Stepwise editing of a minibinder against a Flavobacterium DUF5063 protein

The target was a DUF5063 domain-containing protein from Flavobacterium.

Target sequence: MSKREKIDELPIYKKAELLFQLVESLVGILPEDDDYLEASKDFMLADAMILPAKIAGAEAGNLYSIKMQNAAIIREHAMSLYVQVGSLRFNENFSDVEYALLIRRELEEFRGLFVQWIAGFDASDHIWAEWGLFNPPGTLPPSLLDDLAEGLFNFDDVFDDFDEDIDDEFEDDEE

Starting binder sequence: MIIDYLREEFNLSEEDIDFLEDLLEKLKDYYKRFKKYRGGKSAKKQKEILIKILIETAQDLSQ

Modelled complex:
Amino acid sequence: MSKREKIDELPIYKKAELLFQLVESLVGILPEDDDYLEASKDFMLADAMILPAKIAGAEAGNLYSIKMQNAAIIREHAMSLYVQVGSLRFNENFSDVEYALLIRRELEEFRGLFVQWIAGFDASDHIWAEWGLFNPPGTLPPSLLDDLAEGLFNFDDVFDDFDEDIDDEFEDDEE
Amino acid sequence: MIIDYLREEFNLSEEDIDFLEDLLEKLKDYYKRFKKYRGGKSAKKQKEILIKILIETAQDLSQ
């Protein structure tokens, strides 16, 4: 069984995909021309997208400390999404309270799956590196990773490799 | 191609490359889905985040 198939079968990954689908649907029905809701769409979609993306990437590491670091990031985005979705009820232009409640309920289930997921991490693969000592030689510092992501590769060129793969032929020019 | 760069940068095995290629396919899908609803600077920021996830994953594989 390939790593691809193993990731797709993880309960937490399936839940993250569902959460992203639900947030996509919510964003698609929210009214336009409300500056607060437009910002909320950005935050909610970003958090919801990151959940399955980071879970999939986190399956690469074997070290317990690295797995737990990635899990903490995933939890942060899930908590942020929970708060953002809940805050919609305070916007006078928001009326889809039941949809927001559905997403929050799914996030509560995600939390349960998260606990099960981290309980499965193998603590025997732990190298004592907590408190800043777990960065092995040759790892990139956070600022360098940001530089590579922002400009050293030209982000459009990275996803332009995708354009040869069929799915982005009609891609937009964004400023 | 970014996968080729990451292979050389992190001295990745063929198994690691197969993992990254699968991950890249998922990230392409997520970006395309995001763009259906949000464009402009928001979409550009999300591309940066997804590329960072790919790079961090390559680094994690190398450990």
């Amino acid at each position: 069984m390939s790593k691809r198939e193993k990731i797709d079968e993880l309960p937490i990954y399936k839940k993250a995909e569902l959460l992203f689908q639900l947030v996509e649907s919510l964003v698609g029905i929210l009214p336009e021309d409300d500056d607060y809701l437009e910002a909320s769409k950005d935050f909610m979609l970003a958090d919801a997208m990151i959940l399955p993306a980071k879970i999939a990437g986190a399956e690469a590491g074997n070290l317990y400390s690295i797995k737990m670091q990635n899990a903490a990031i995933i939890r942060e985005h899930a908590m942020s999404l929970y708060v953002q979705v809940g805050s919609l009820r305070f916007n006078e232009n928001f009326s889809d309270v039941e949809y927001a409640l559905l997403i929050r309920r799914e996030l509560e289930e995600f939390r349960g799956l998260f606990v099960q997921w981290i309980a499965g991490f193998d603590a025997s693969d732990h190298i004592w590196a907590e408190w800043g000592l777990f960065n092995p030689p040759g790892t990139l510092p956070p600022s360098l990773l940001d530089d590579l992501a922002e400009g050293l590769f030209n982000f459009d060129d990275v996803f332009d490799d995708f354009d040869e793969d069929i799915d982005d032929e009609f891609e937009d020019d964004e400023e | 191609m970014i996968i080729d760069y990451l292979r050389e940068e992190f001295n990745l095995s063929e198994e690691d490359i197969d993992f990254l290629e699968d991950l890249l396919e998922k990230l392409k899908d997520y970006y395309k889905r995001f763009k259906k609803y949000r464009g402009g600077k928001s979409a550009k920021k999300q591309k940066e985040i997804l590329i960072k996830i790919l790079i961090e994953t390559a680094q994690d594989l190398s450990q």

All structures and binding changes described here were computational predictions, not experimental observations.

Step 1 applied K35F/K52G/Q59L to the starting binder, the initial working design. Binder Lys35 had grazed target Asp168 and Glu171, Lys52 had formed a salt bridge with target Asp146, and Gln59 had rested on target Thr139 and Leu140. The predicted binding verdict was strongly unfavorable, and the edits were dropped. None of the new residues made steady contact, and binder Asp22 lost its salt bridge to target Arg4. Glycine removed a charge pair and may also have loosened helix 3.

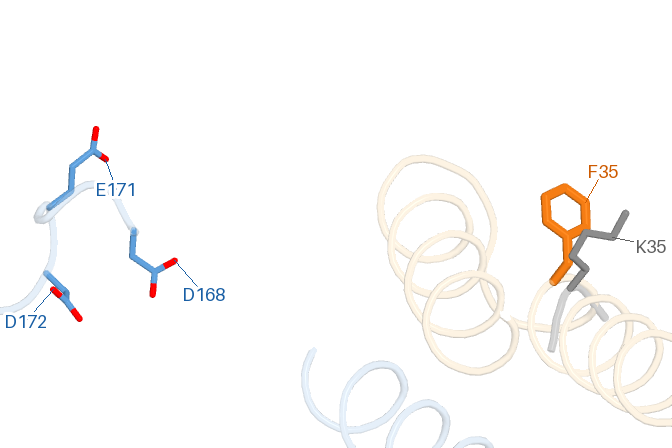
K35F near target Asp168, Glu171 and Asp172, with the old side chain gray, the new one orange and target residues blue. Each close-up shows one of several predicted models, with close polar atoms joined by dashes; the description keeps to bonds found in a majority of the models.

Step 2 introduced E48D/I51K in helix 3. Binder Glu48 had touched target Phe155 near the like-charged Glu150, and binder Ile51 had lain against target Ala149, Phe155, Val158 and Phe159. The complex was predicted to form about as readily, and the working design stayed unchanged. The new aspartate made no steady contact, and the lysine kept only target Phe159. Either this hydrophobic patch contributed little, or reduced repulsion offset its loss.

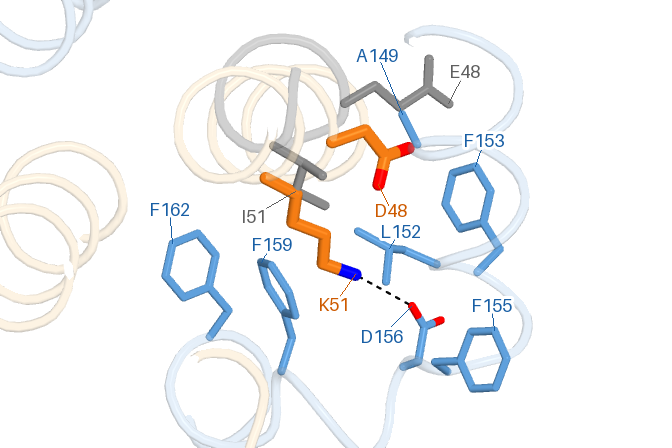
E48D/I51K near target Ala149, Phe155 and Phe159.

Step 3 made E48I/K52Q/Q63L. Binder Glu48 and Lys52 had contacted target Phe155 and Asp146, respectively, and the binder's terminal Gln63 had touched target Ile66 and Pro136. Against the working design, the variant ranked lower for predicted binding and was set aside. The binder shifted, positions 48 and 52 lost steady contact, and the leucine only brushed the target. The added hydrophobic groups apparently found nothing to compensate for the lost interactions.

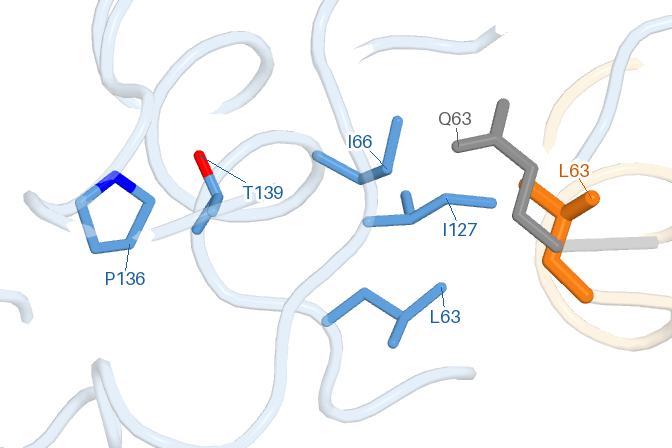
Q63L near target Leu63, Ile66, Ile127 and Pro136.

Step 4 tested K28W/G39Y. Binder Lys28, in helix 2, had lain on target Phe162 and paired with target Asp165, while loop residue Gly39 had skimmed target Glu174. The variant was computed to be a much weaker binder than the working design and was discarded. The tryptophan met target Glu169 and Phe170 in a shifted pose, and the tyrosine found no steady partner. Lost salt bridges at binder positions 28 and 52, or reduced loop flexibility, may have outweighed the new packing.

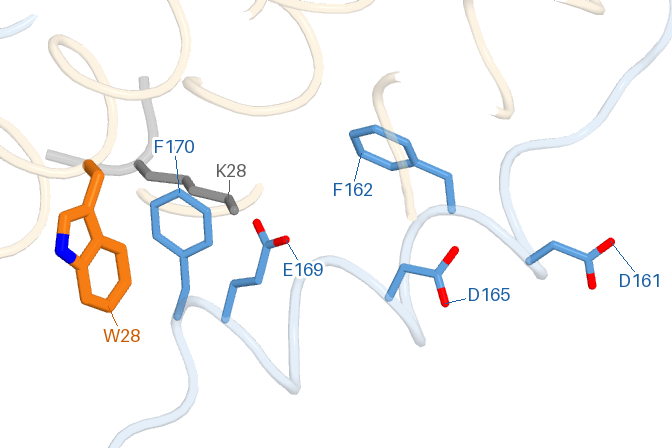
K28W near target Phe162, Asp165, Glu169 and Phe170.

Step 5 combined R33K/I53L/L61F. Binder Arg33 had bridged target Glu17 and Glu24 while lying on target Phe20, and binder Ile53 and Leu61 had covered target Ala53 and Ala60. The modelled hold on the target was far weaker, and the edits were rejected. The binder could not be placed reliably, so its new contacts were unknown. Lysine may have failed to span both carboxylates, or the reshaped hydrophobic side chains may have fitted poorly.

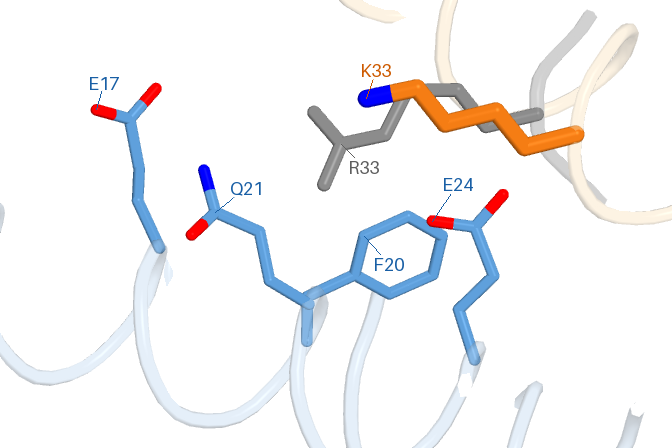
R33K near target Glu17, Phe20 and Glu24.

Step 6 introduced Y30S/S42N/E56W. Binder Tyr30, in helix 2, had hydrogen-bonded to target Tyr13 and Glu17, with its ring among target Phe20, Met49, Pro52 and Ala53. Binder Ser42 had hydrogen-bonded to target Asp42, and Glu56 had paired with target Lys54. The computed verdict on binding was strongly unfavorable, and nothing was retained. No dependable pose emerged. Serine was probably too small to replace the ring, although the other edits could also have contributed.

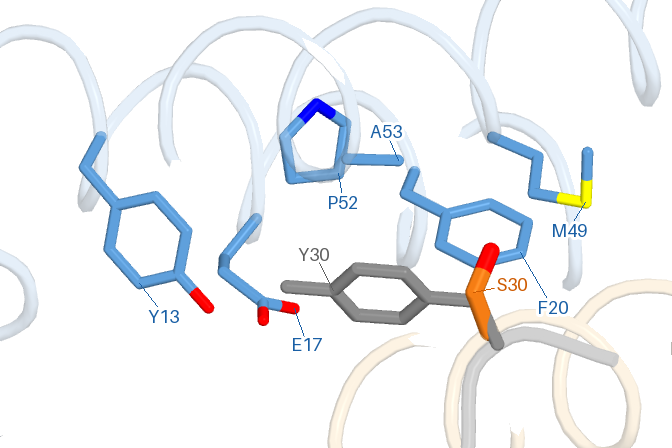
Y30S, with the variant laid onto the earlier pose, near target Tyr13, Glu17 and Phe20.

Step 7 made D22Y/I51W. Binder Asp22 had formed a salt bridge from helix 2 to target Arg4, and Ile51 had occupied the patch around target Phe155. The complex was predicted to form less readily, and the edits were dropped. The tyrosine hydrogen-bonded to target Asp8 and the Arg4 backbone, and the tryptophan kept most of the patch. These contacts apparently did not make up for the salt bridges lost at binder positions 22 and 52.

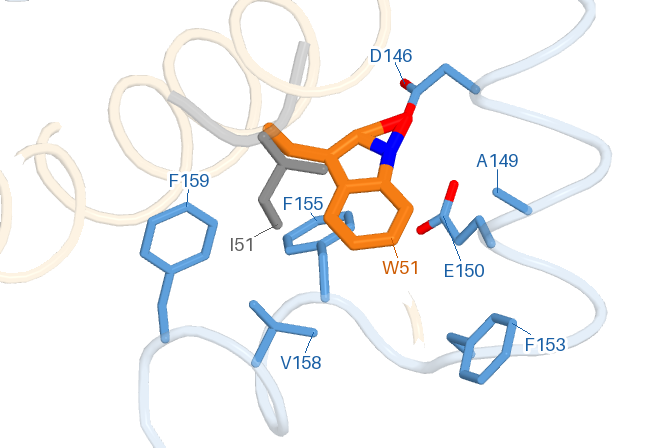
I51W near target Phe155, Val158 and Phe159.

Step 8 tested Y30H/L61M. Binder Tyr30 had supplied ring packing and hydrogen bonds around target Tyr13, Glu17 and Phe20, and Leu61 had touched target Ala60. The variant ranked far below the working design for predicted binding and was not kept. Its placement was uncertain. As with serine, the shorter histidine may have been unable to do both of tyrosine's jobs, though its effect was not separated from that of the methionine.

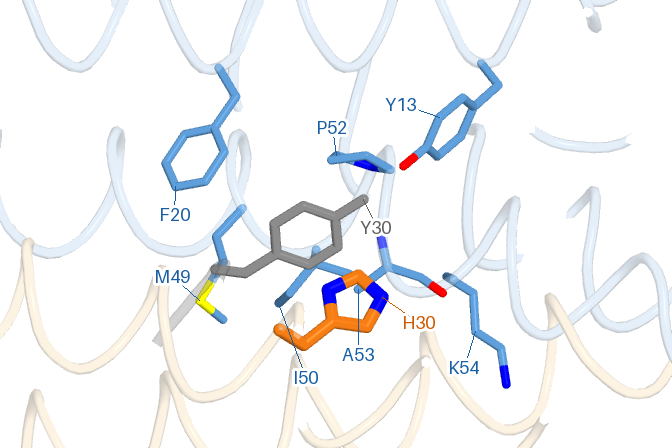
Y30H, with the variant laid onto the earlier pose, near target Tyr13, Phe20 and Met49.

Step 9 applied L23R/K32A/E56L. Binder Leu23, in helix 2, had covered target Ala56 and Gly57, binder Lys32 had lacked a steady partner, and Glu56 had paired with target Lys54. The variant was predicted to be a much weaker binder and was discarded. No reliable complex was obtained. Placing a charge against a nonpolar surface and removing a salt bridge were both plausible causes.

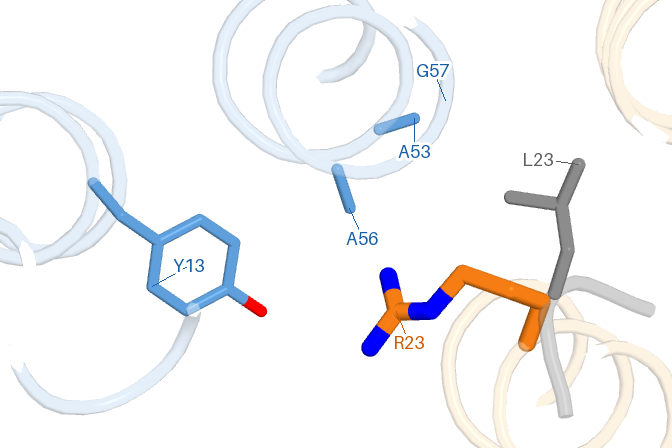
L23R near target Ala53, Ala56 and Gly57.

Step 10 combined R38D/K47R/I53A. Binder Arg38, in the loop after helix 2, had formed salt bridges with target Glu38 and Asp42, while binder Lys47 and Ile53 had touched target Phe159 and Ala53. The computed hold on the target was far weaker, and the edits were rejected. The pose could not be assigned with confidence. Aspartate would probably repel the arginine's former partners, and alanine may have left a gap in the packing.

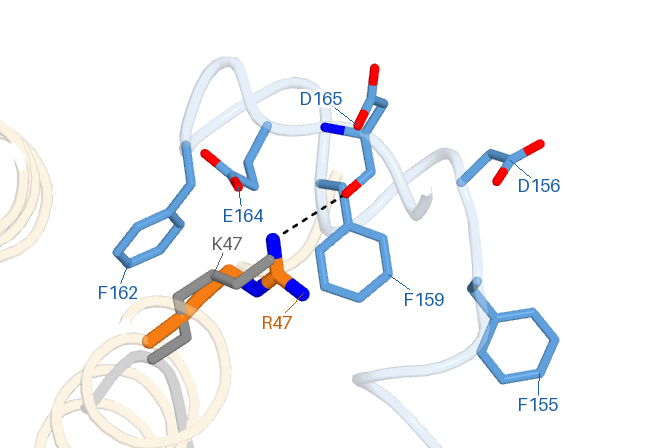
K47R near target Phe159, Phe162 and Asp165.

Step 11 made M1I/K52R/Q59S. Binder Met1 had touched target Asp161, Lys52 had paired with target Asp146, and Gln59 had rested on target Thr139 and Leu140. The predicted binding verdict was unfavorable, leaving the working design unchanged. The binder moved, and none of the new residues held a steady contact. Keeping the positive charge at position 52 was evidently not enough to preserve its salt bridge in this combination.

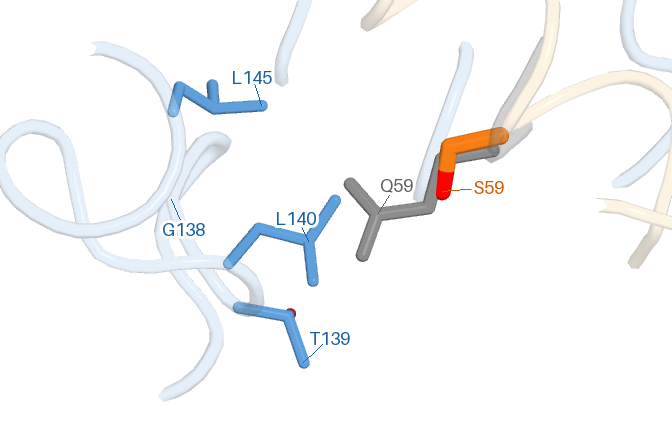
Q59S near target Thr139 and Leu140.

Step 12 tested K28M/Q46W. Binder Lys28 had contacted target Phe162 and Asp165, and Gln46, in helix 3, had lain against target Ala46 and Met49. The complex was predicted to form much less readily, and the edits were dropped. The methionine kept the Phe162 contact without the salt bridge, while the tryptophan additionally reached target Ile50. The pose shifted and binder Lys52 and Gln59 lost their partners, suggesting that the bulky ring displaced helix 3.

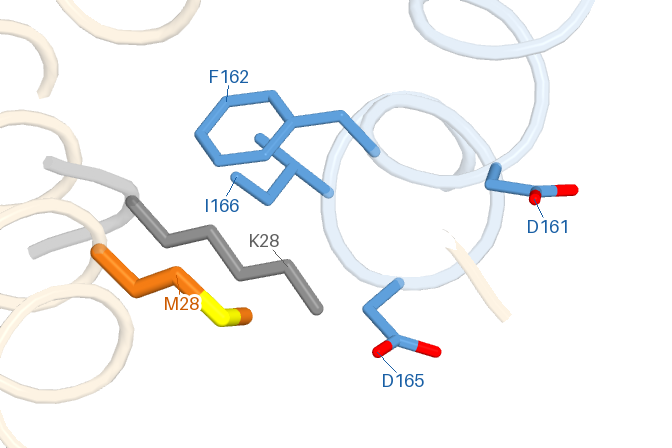
K28M near target Phe162 and Asp165.

Step 13 introduced Q46A/D60N. Binder Gln46 had touched target Ala46 and Met49, and binder Asp60 had rested on target Ile66 and hydrogen-bonded to target Asn70. Against the working design, the variant ranked higher for predicted binding and replaced it. The alanine retained target Met49, and the asparagine retained Ile66 but not the hydrogen bond. In the shifted pose, binder Tyr31 gained target Phe170, while binder Ile51, Lys52 and Gln59 had no steady partners. A smaller residue at 46 may have let helix 3 settle better, but removing the charge at 60 could equally have helped.

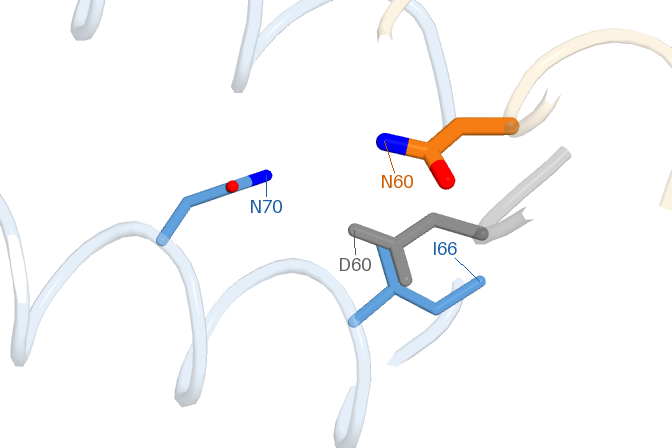
D60N near target Ile66 and Asn70.

Step 14 added G40Y/S42Y to this new working design. Binder Gly40, in the loop, had grazed target Glu174, and Ser42, early in helix 3, had hydrogen-bonded to target Asp42. The variant was computed to be a much weaker binder and was discarded. Binder Tyr40 found no steady partner, Tyr42 touched the aspartate without the hydrogen bond, and the pose moved. This turn may have had little tolerance for large rings.

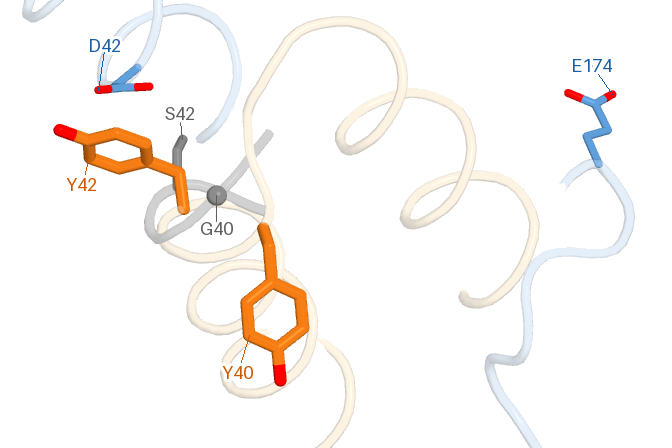
G40Y/S42Y near target Asp42 and Glu174.

Step 15 made I55M/Q59M in helix 3. Binder Ile55 had lain on target Phe162, whereas Gln59 had made no lasting contact. The modelled hold on the target was essentially unchanged, and the edits were not adopted. Binder Met55 only brushed target Phe159, and Met59 remained free, suggesting that the isoleucine's contact was not critical.

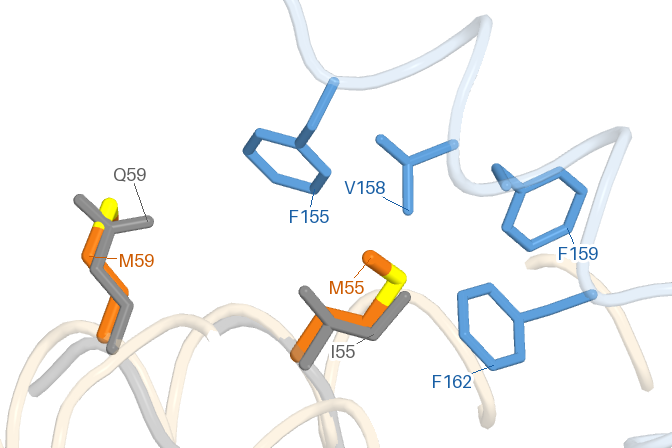
I55M/Q59M near target Val158, Phe159 and Phe162.

Step 16 combined Y31F/S42D/I55L. Binder Tyr31 and Ile55 had touched target Phe170 and Phe162, and Ser42 had hydrogen-bonded to target Asp42. The computed binding verdict was strongly unfavorable, and the edits were rejected. Neither new hydrophobic residue made steady contact, the new aspartate sat beside target Asp42, and binder Arg38 lost its hydrogen bond to the target Glu38 backbone. Repulsion between the aspartates was a likely contributor.

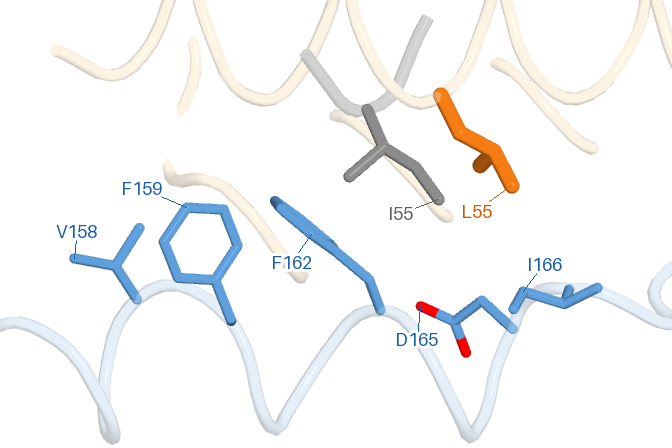
I55L near target Val158, Phe159 and Phe162.

Step 17 tested R38N/I51L. Binder Arg38 had paired with target Glu38 and Asp42 and lain along target Lys41 and Leu45, while binder Ile51 had lacked a steady partner. The complex was predicted to form much less readily, and the edits were dropped. The asparagine made only a hydrogen bond to target Asp42, and the leucine reached target Val158. As in step 10, losing the arginine's salt bridges probably mattered.

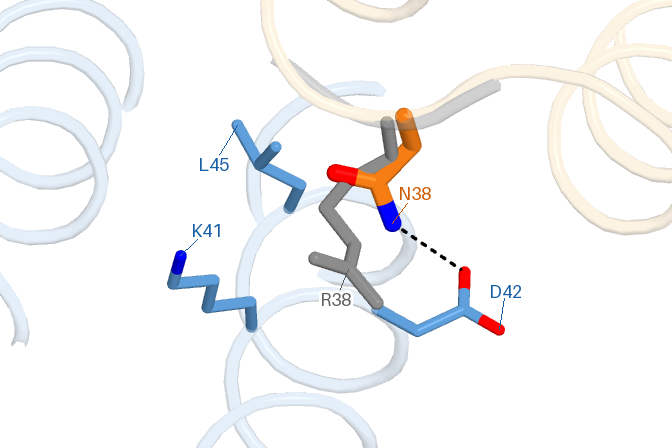
R38N, with the old binder laid onto the new pose, near target Lys41, Asp42 and Leu45.

Step 18 applied I49M/I51V in helix 3. Binder Ile49 had touched target Met49 and Ile50, and binder Ile51 had been unengaged. The variant ranked about equally with the working design for predicted binding and was not carried forward. The new methionine kept only target Ile50, while the valine gained target Phe159. These modest changes in packing may have balanced out.

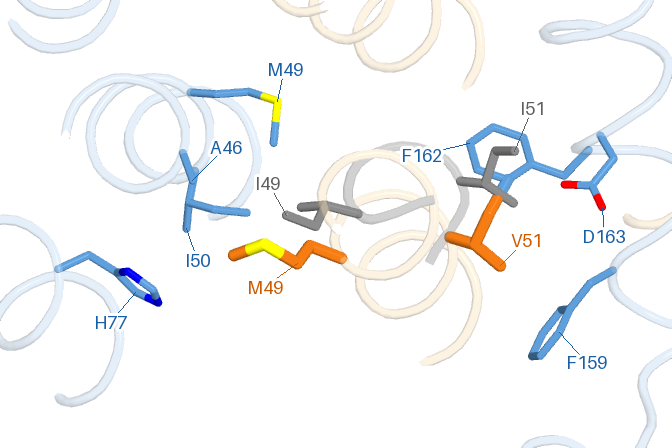
I49M/I51V near target Met49, Ile50 and Phe159.

Step 19 introduced L23F/K52Q/Q59F. Binder Leu23 had rested on target Ala56, while binder Lys52 and Gln59 had held no steady contacts. The variant was predicted to be a stronger binder and became the working design. Binder Phe23 covered target Ala56 and Gly57, Gln52 skimmed target Phe159, and Phe59 stayed free. Binder Glu9 and Phe10 also gained target Phe153, and Asn60 hydrogen-bonded to the target Gly57 backbone. A flat ring plausibly suited the alanine and glycine surface, and Lys52 no longer had a salt bridge to lose, although no edit was tested alone.

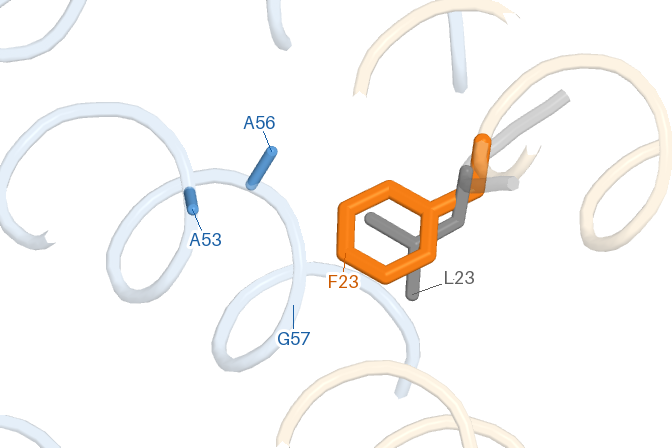
L23F near target Ala53, Ala56 and Gly57.

The best design overall carried L23F/Q46A/K52Q/Q59F/D60N. It ranked far above the start for predicted binding, and its interface was modelled with confidence.

Final binder sequence: MIIDYLREEFNLSEEDIDFLEDFLEKLKDYYKRFKKYRGGKSAKKAKEILIQILIETAFNLSQ

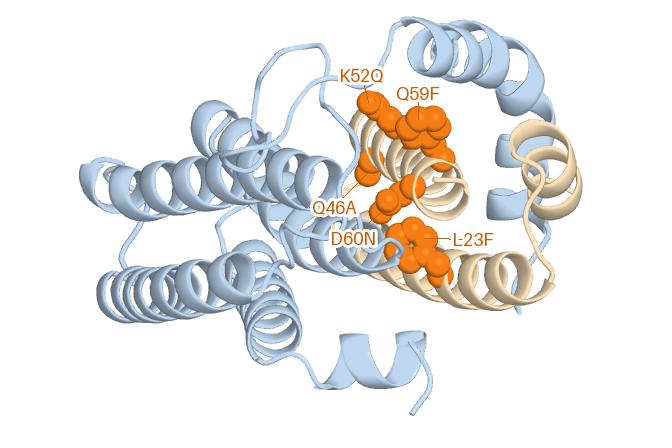
The final complex, with the target pale blue, the binder pale orange and side chains that differ from the start as orange spheres.

Because edits always came in groups, the preferences at single positions remained inferences. On binder helix 2, the predictions favored a nonpolar residue such as phenylalanine at 23 over target Ala56 and Gly57, a tyrosine at 30 bonding to target Tyr13 and Glu17, and an arginine at 33 spanning target Glu17 and Glu24. Binder Phe34 and Tyr37 added aromatic packing around target Leu45 but were never varied. The acidic patch at target Glu38 and Asp42 was best met by arginine at binder position 38 and a small hydrogen-bond donor at 42.

On binder helix 3, the predictions favored a small residue at 46 together with a neutral amide at 60, isoleucine at 53, and glutamate at 56 opposite target Lys54. Binder positions 49, 51, 55 and 59 accepted some substitutions. The models disfavored variants that shortened binder Tyr30, put a charge at 23, placed acids at 38 or 42, or added bulky rings at 39, 40, 42 or 46, and generally those that traded a salt bridge for hydrophobic bulk.